# Side-chain chemistry at a minibinder interface with bda1

The site on the rosid ankyrin repeat-containing protein bda1 poses a mixed chemical problem: a binder must cover aromatic and aliphatic side chains while accommodating the lysines and amides beside them. The binder here is a helical miniprotein of 66 residues.

Target sequence: MEMLRLKPSFVRKLNPNGLSPIHVALLNRKTQVVRWLLKVDGDLVRVKGREGMTPLHDAAATKDHLDLLDDFLKVCPDSIEDVTIRNETALHVAVKCRKLEAFKRLVKWLQQNKSKNTMLWKRKILNWKNEGGNTVLHVAVSTNQPDASSILFSIIY

Starting binder sequence: SSNLSKEGQEKLAKVEKLIEESDFEEKFVEILLKIADIVEINSDLSEEEQEELYDEAFEVILKRMN

Computed backbone of the complex, before any changes:
Amino acid sequence: MEMLRLKPSFVRKLNPNGLSPIHVALLNRKTQVVRWLLKVDGDLVRVKGREGMTPLHDAAATKDHLDLLDDFLKVCPDSIEDVTIRNETALHVAVKCRKLEAFKRLVKWLQQNKSKNTMLWKRKILNWKNEGGNTVLHVAVSTNQPDASSILFSIIY
Amino acid sequence: SSNLSKEGQEKLAKVEKLIEESDFEEKFVEILLKIADIVEINSDLSEEEQEELYDEAFEVILKRMN
């Protein structure tokens, strides 16, 4: 069976609001369109839209796309490294937006992923400092999120 | 196709017509969103048949682009 590929200009073009096709599909909650775009090109999880937000960041910011978080990381694990224009990882975004379930999914993935990069990602991501110089743990503690803080303490120590 | 219910076949025909009549390069995302609306709005289809309908609709897109 031959895999047919769409031209990059179709699937990566930003609209006037700074959104690519996958960002627009996410915004409109069209989950099956998102999944189809990932079948076309899994690297679409790394496309930066408005404010440097990737699809992984957008999914981390809301409760509406929890299942898509797993799909994104399955097809494009490298997206865990992506940061916004404010140097925010998807973990920072999940904590900042107070999305505990998204946060738990991301942490579970970091702990259970058997990629050869897993140990480097865990250490790099958990130590990453956003624009304000804050790690994810700093954000969770400073914003009084005890569940996220407890989870992060158990991983780090 | 032969695995779709009558409703599924009618929706697929609407998708095929939409894709045929559209300026696909200029309205790619709009076409995708309209396909989703055709499949999901006022649908008695099970989630499984909706997935099958999506797969068939997207194959029509892939054929058009080659």
């Amino acid at each position: 069976m031959e895999m047919l590929r769409l031209k990059p200009s179709f699937v990566r073009k930003l609209n006037p609001n700074g959104l690519s096709p996958i960002h627009v599909a996410l915004l409109n909650r069209k989950t099956q369109v998102v999944r189809w775009l990932l079948k076309v090109d899994g690297d679409l999880v790394r496309v930066k839209g408005r404010e440097g937000m990737t699809p992984l960041h957008d999914a981390a910011a809301t409760k509406d796309h929890l299942d898509l978080l797993d799909d994104f990381l399955k097809v494009c694990p490298d997206s865990i490294e992506d940061v916004t224009i404010r140097n925010e990882t998807a973990l920072h975004v999940a904590v900042k937006c107070r999305k505990l379930e998204a946060f738990k999914r991301l942490v579970k993935w970091l702990q259970q992923n058997k990629s050869k990069n897993t140990m480097l990602w865990k250490r790099k991501i958990l130590n990453w400092k956003n624009e304000g110089g804050n790690t994810v743990l700093h954000v969770a503690v400073s914003t009084n999120q005890p569940d996220a803080s407890s989870i992060l303490f158990s991983i780090i120590y | 196709s032969s695995n779709l219910s009558k409703e599924g076949q009618e929706k697929l025909a609407k998708v095929e017509k939409l894709i045929e009549e559209s300026d696909f390069e200029e309205k790619f995302v709009e076409i995708l969103l309209k396909i989703a609306d055709i499949v999901e709005i006022n649908s008695d289809l099970s989630e499984e048949e909706q997935e099958e309908l999506y797969d068939e609709a997207f194959e029509v897109i892939l054929k058009r682009m080659n």

All structures are modelled, and each change's effect on binding is computed rather than measured.

At the start, binder helix 2 lays F28, V29 and L32 across a hydrophobic surface that includes target F10, P21, V33 and W36. Binder F58, I61 and L62 meet target W36 from helix 3. Salt bridges join binder D37 to target K30 and binder D55 to target K39. Each candidate is compared with the parent sequence, meaning the best design so far.

## E25M/E51G

E25M/E51G is computed to be strongly unfavorable. In the parent sequence, binder loop residue E25 lies against target F10, and binder E51 grazes target Q32. The candidate has no reliable bound arrangement. Glycine may destabilize helix 3, but its effect cannot be separated from the loss of two negative charges.

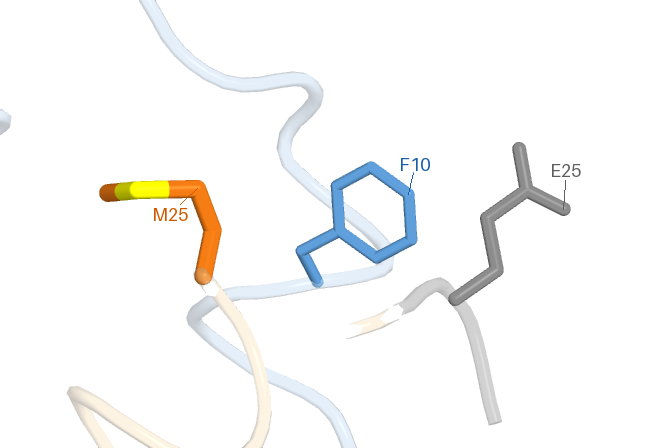
E25M near target F10, overlaid on the parent pose, with the old side chain gray, the new one orange and the target residue blue. Only one of the repeated predictions is pictured each time, with dashes for its possible hydrogen bonds; some don't hold up in repeat predictions, and the text doesn't count them.

## E25Y/F58I

With E25Y/F58I, predicted binding is much weaker. Binder F58 originally covers target V33 and W36, and the smaller, β-branched isoleucine may fill that space poorly. Tyrosine meanwhile adds bulk to the loop beside target F10. The candidate's placement is uncertain, and either mutation could be responsible.

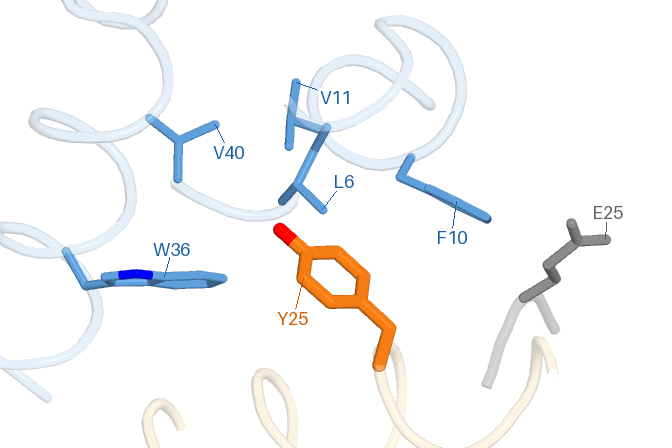
E25Y superposed on the parent pose, with target L6, F10, V11, W36 and V40.

## F28I/N66I

Predicted affinity falls sharply with F28I/N66I. Binder F28 sits among target L6, F10, V11, P21, W36 and L37, whereas the binder's terminal N66 makes no persistent contact. No dependable complex emerges, more plausibly because isoleucine cannot match the reach of the phenyl ring than because the terminus changes.

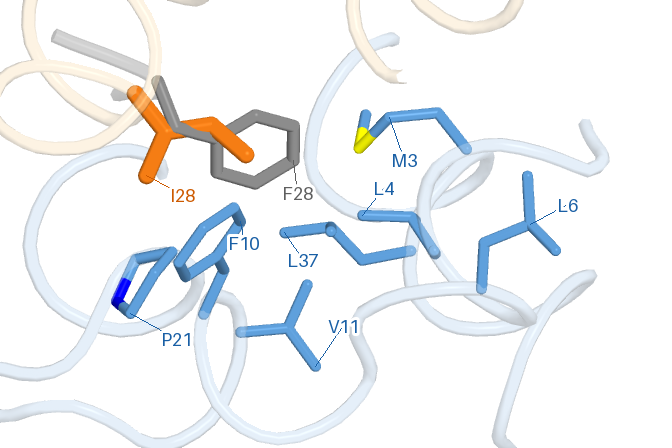
F28I among target residues including L6, F10, V11, P21 and L37.

## L32Y/F58I

The L32Y/F58I candidate has far weaker predicted binding. Binder L32 and F58 converge on target V33 and W36 from different helices. Enlarging one and shrinking the other leaves no well-defined pose, suggesting that shape matters here as well as total volume.

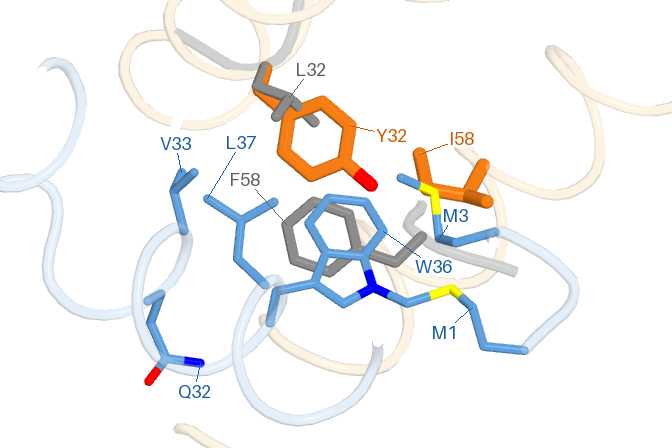
L32Y and F58I beside target residues including Q32, V33, W36 and L37.

## A36E/D37F

For A36E/D37F, predicted affinity falls steeply. Both helix 2 positions face target K30 in the parent sequence, A36 through packing and D37 through a salt bridge. Phenylalanine cannot form that ion pair, which may explain the result, although the mutations are not separated and the new contacts are unresolved.

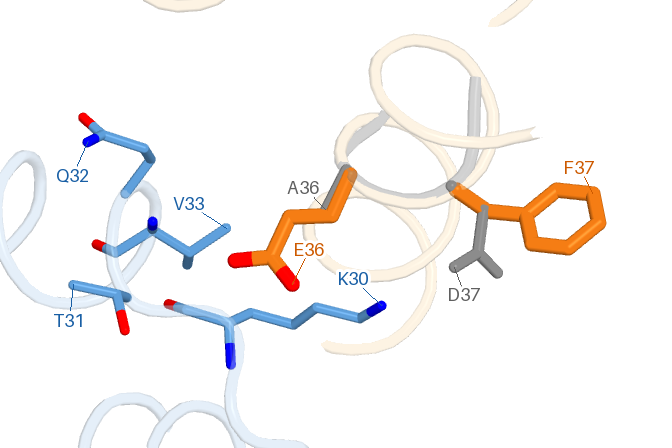
A36E and D37F overlaid on the parent pose, with target K30, T31, Q32 and V33.

## E25D/E51R

E25D/E51R is computed to be unfavorable. The shorter aspartate keeps the loop's charge but only grazes target F10, and binder R51 remains marginal to target Q32. Binder M65 loses contact with target L6. This reduced packing may outweigh a new salt bridge between binder E40 and target K30.

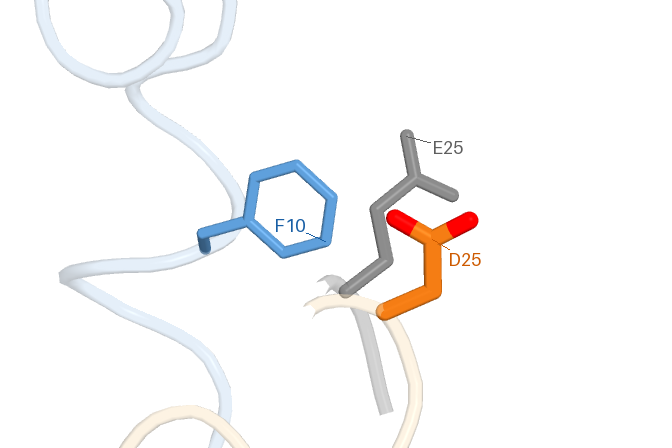
E25D next to target F10.

## L32E/F58L

Predicted binding is much weaker for L32E/F58L. Both original side chains rest on target V33 and W36, and the candidate cannot be placed reliably. A carboxylate is probably costly to bury against this nonpolar patch, while leucine offers less surface than the ring it replaces.

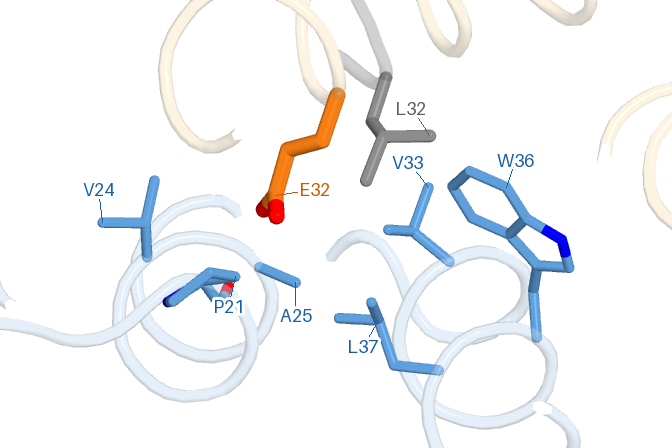
L32E with target P21, V24, A25, V33, W36 and L37.

## L32V/F58N

With L32V/F58N, predicted affinity falls far below that of the parent sequence. Valine shortens one partner of target V33 and W36, and asparagine makes the other small and polar. The loss of hydrophobic cover may be why no convincing bound structure results.

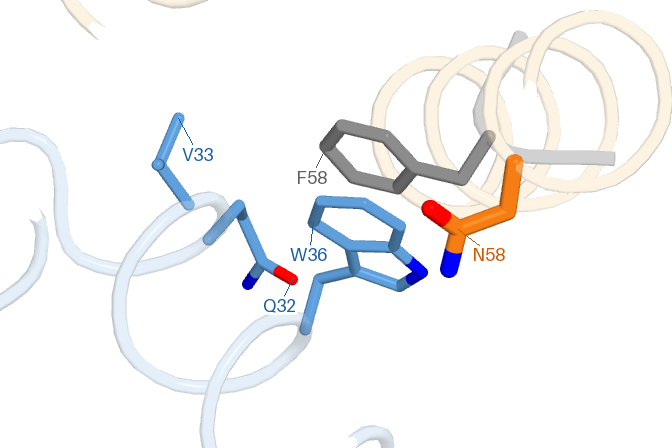
F58N superposed on the parent pose beside target Q32, V33 and W36.

## A36Y/F58N

The pair A36Y/F58N is computed to be highly unfavorable. A bulky phenol replaces the methyl group beside target K30, and an amide replaces the ring on target V33 and W36. Crowding and lost packing are both plausible causes, but the pose is too uncertain to distinguish them.

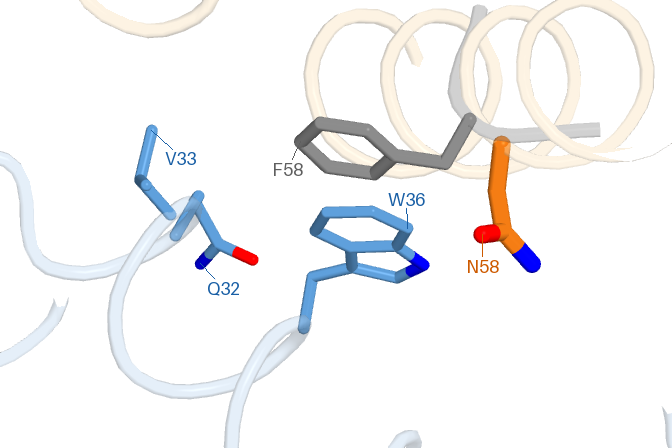
F58N and target Q32, V33 and W36, shown in the parent pose.

## E25F/A36H

E25F/A36H gives much weaker predicted binding. Rings replace the binder glutamate that touches target F10 and the alanine that touches target K30. Although phenylalanine could in principle stack on the target ring, no settled complex appears, and the contacts do not identify a cause.

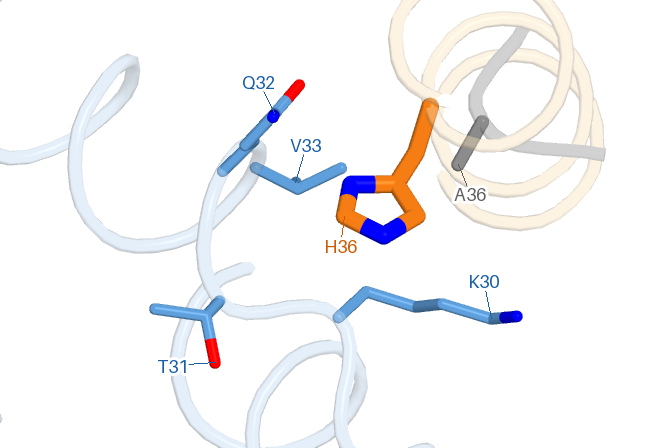
A36H alongside target K30, T31, Q32 and V33.

## F58I/I61W

Predicted affinity falls greatly with F58I/I61W. In helix 3, I58 retains target W36 but loses V33, and binder W61 makes no stable contact where isoleucine touched target W36. The binder shifts: its F28 leaves target W36 and reaches L4, and its Y54 moves from target Q32 to V33. A new salt bridge from binder E51 to target K39 apparently cannot offset the disturbed packing.

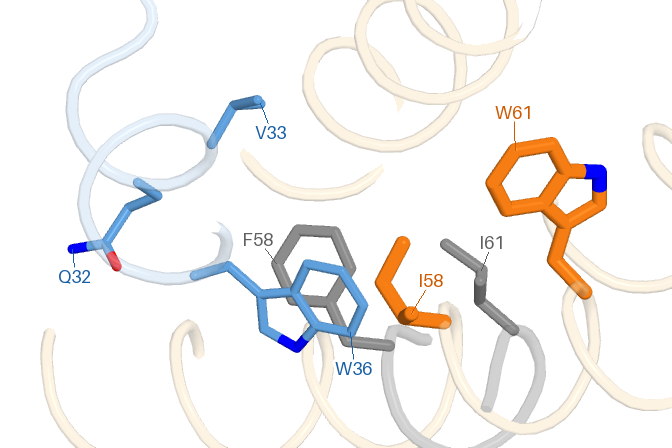
F58I and I61W with target Q32, V33 and W36.

## E51W/M65L

E51W/M65L is computed to be very unfavorable. Tryptophan replaces a helix 3 glutamate that only brushes target Q32, and leucine replaces a loop methionine lying on target L6 and F10. The candidate's position is undetermined, and these original contacts do not explain so large an effect.

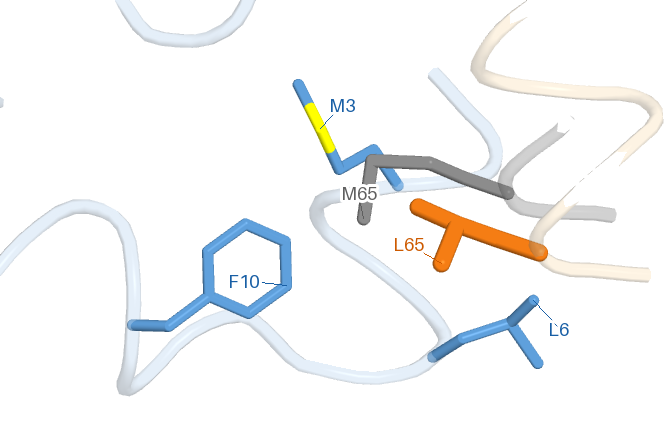
M65L near target M3, L6 and F10.

## E47D/F58H

For E47D/F58H, predicted binding is weaker. Binder position 47 makes no lasting contact in either form. Binder H58 rests against target W36 and hydrogen-bonds to it but loses target V33, while binder F28 loses target W36. Binder E51 gains a salt bridge to target K39, and binder L62 reaches target R5. Histidine's flat, polar ring may preserve only part of phenylalanine's role. The starting design remains the parent sequence.

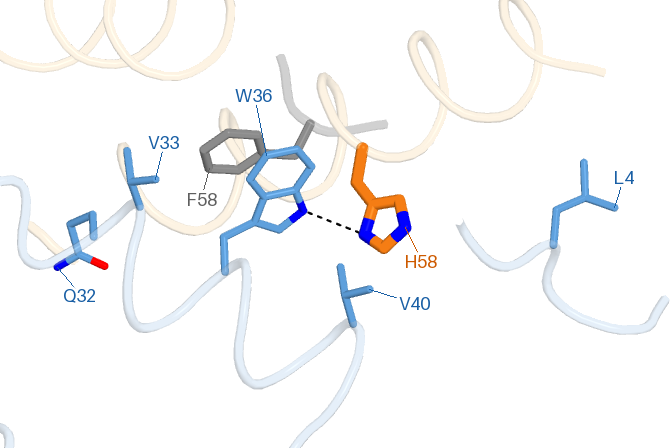
F58H among target L4, Q32, V33, W36 and V40.

## A36Q/M65D

With A36Q/M65D, predicted affinity rises. Binder Q36 keeps alanine's contact with target K30, extends to target Q32, and hydrogen-bonds to the backbone of target Q32 and V33. Binder D65 gives up methionine's packing on target L6 and F10 and only skims K7. Elsewhere, binder F24 meets target F10, and binder L33 meets target A25.

The hydrogen bonds offer a likely explanation, since backbone groups near the start of a helix often lack partners, but neither mutation is tested alone. Both are carried into the new parent sequence.

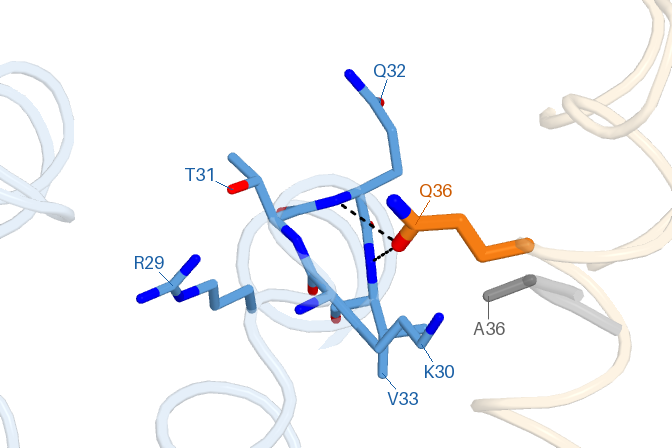
A36Q beside target R29, K30, T31, Q32 and V33.

## L33I/Q36E

L33I/Q36E is computed to be favorable. Binder I33 retains target N28 and K30 while releasing A25, and binder E36 preserves glutamine's packing and backbone hydrogen bonds. A carboxylate may better suit the amino end of a target helix, particularly beside positively charged K30.

Other contacts also change, so charge alone cannot be credited. Binder E25 gains a backbone hydrogen bond with target K13, and binder I35 and Y54 settle against target W36. Binder F58 loses target V33, and binder L62 loses target W36. This candidate becomes the parent sequence.

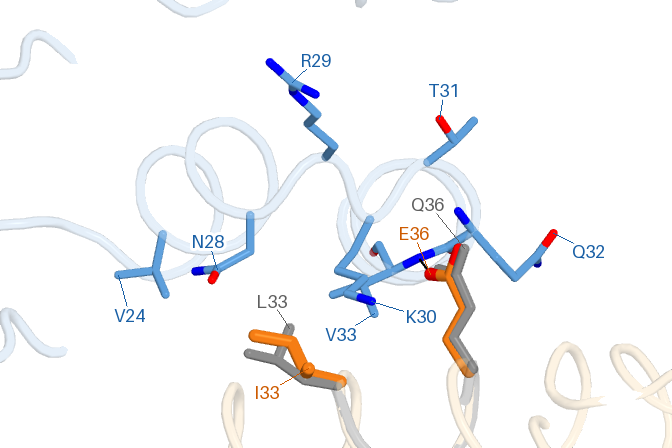
Q36E and L33I with target residues including N28, K30, Q32 and V33.

## A57V/L62K

Predicted affinity falls with A57V/L62K. In helix 3, valine maintains alanine's contact with target W36, but lysine trades leucine's packing on target L6 for glancing contacts with M3 and R5. Binder E25 loses its hydrogen bond with target K13, and binder L32 loses target W36. Reduced nonpolar contact and a positive charge near arginine may both contribute.

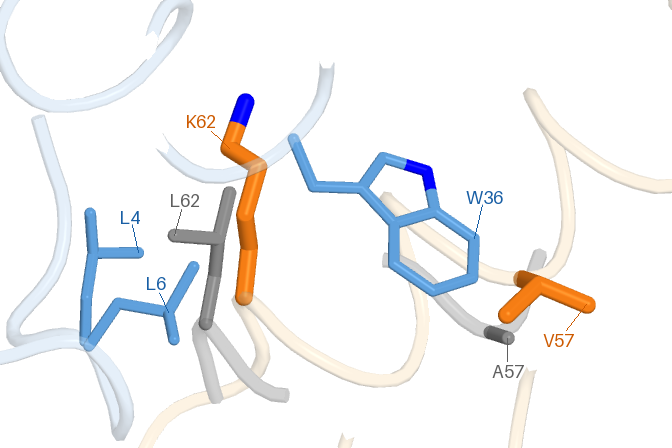
L62K and A57V near target L4, L6 and W36.

## E36Q/F58L

E36Q/F58L leaves predicted binding much weaker. In the parent sequence, binder E36 engages the target backbone, and binder F58 spans target W36, K39 and V40. The candidate has no trustworthy pose. Because glutamine made the same backbone hydrogen bonds earlier, loss of the aromatic ring is the likelier main cause.

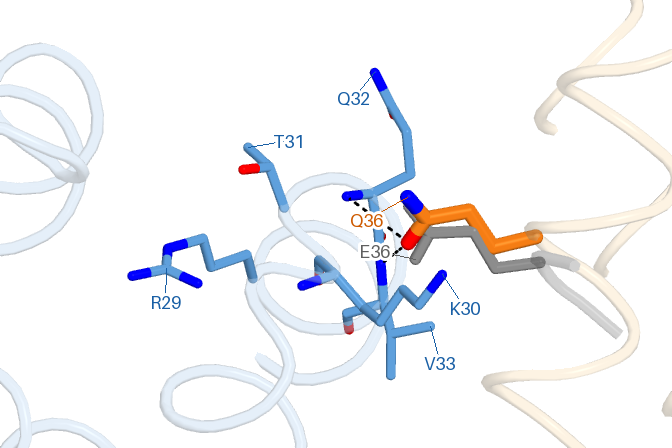
E36Q with target R29, K30, T31, Q32 and V33.

## I35A/D65M

For I35A/D65M, predicted affinity falls sharply. Alanine removes most of a helix 2 side chain lying against target W36, and methionine replaces an aspartate that lightly touches target R5. No reliable complex results. Methionine was accommodated in the starting interface, so suspicion falls on the truncation, although the lost negative charge may also matter.

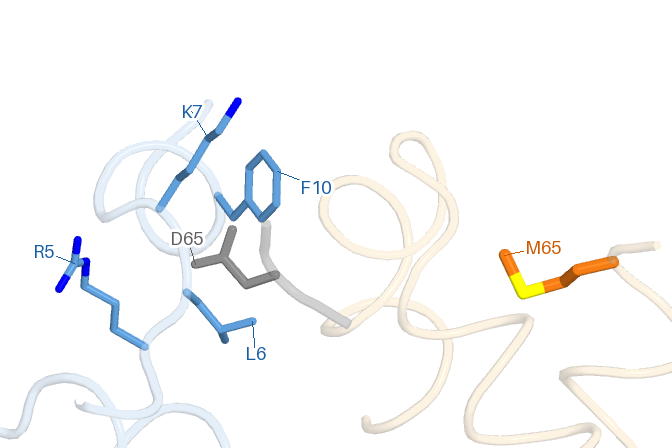
D65M overlaid on the parent pose, with target R5, L6, K7 and F10.

## L33I/A36E/M65D

The best design overall carries L33I/A36E/M65D, and its predicted binding is much stronger than that of the starting design.

Final binder sequence: SSNLSKEGQEKLAKVEKLIEESDFEEKFVEILIKIEDIVEINSDLSEEEQEELYDEAFEVILKRDN

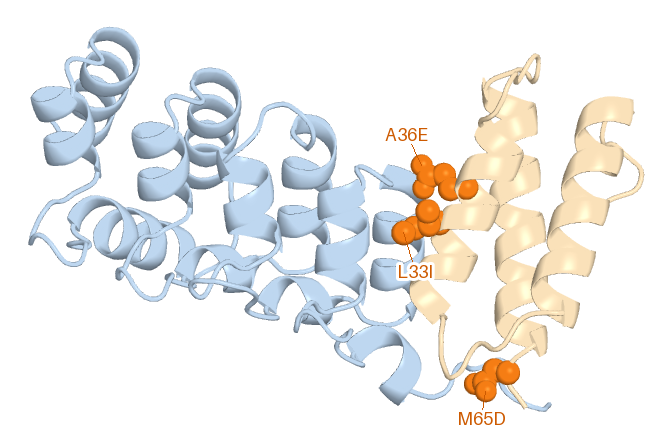
The whole final complex, with the target pale blue, the binder pale orange and side chains that differ from the start as orange spheres.

The predictions favor a closely fitted hydrophobic center. Binder F28 covers target L6, F10 and V11, with binder F24 also on F10, while binder V29 meets target P21 and V24. Target W36 is surrounded by aliphatic binder residues L32, I35, A57 and I61 and aromatic Y54 and F58. Binder I33 rests on target N28 and K30, and binder L62 on target L6.

Around that center, the predictions favor acidic side chains. Binder E36 reaches the backbone of target Q32 and V33, and binder E26, D37 and D55 pair with target K13, K30 and K39, respectively. Binder E25 lies along target F10, while binder D65 is retained without a clear interface role.

Because mutations come in pairs, preferences at single positions remain inferences. With that limit, the predictions favor keeping phenylalanine at binder positions 28 and 58, leucine at 32 and glutamate at 25, and avoiding truncation at 35, rings at 36, loss of the acid at 37, tryptophan at 61 and lysine at 62.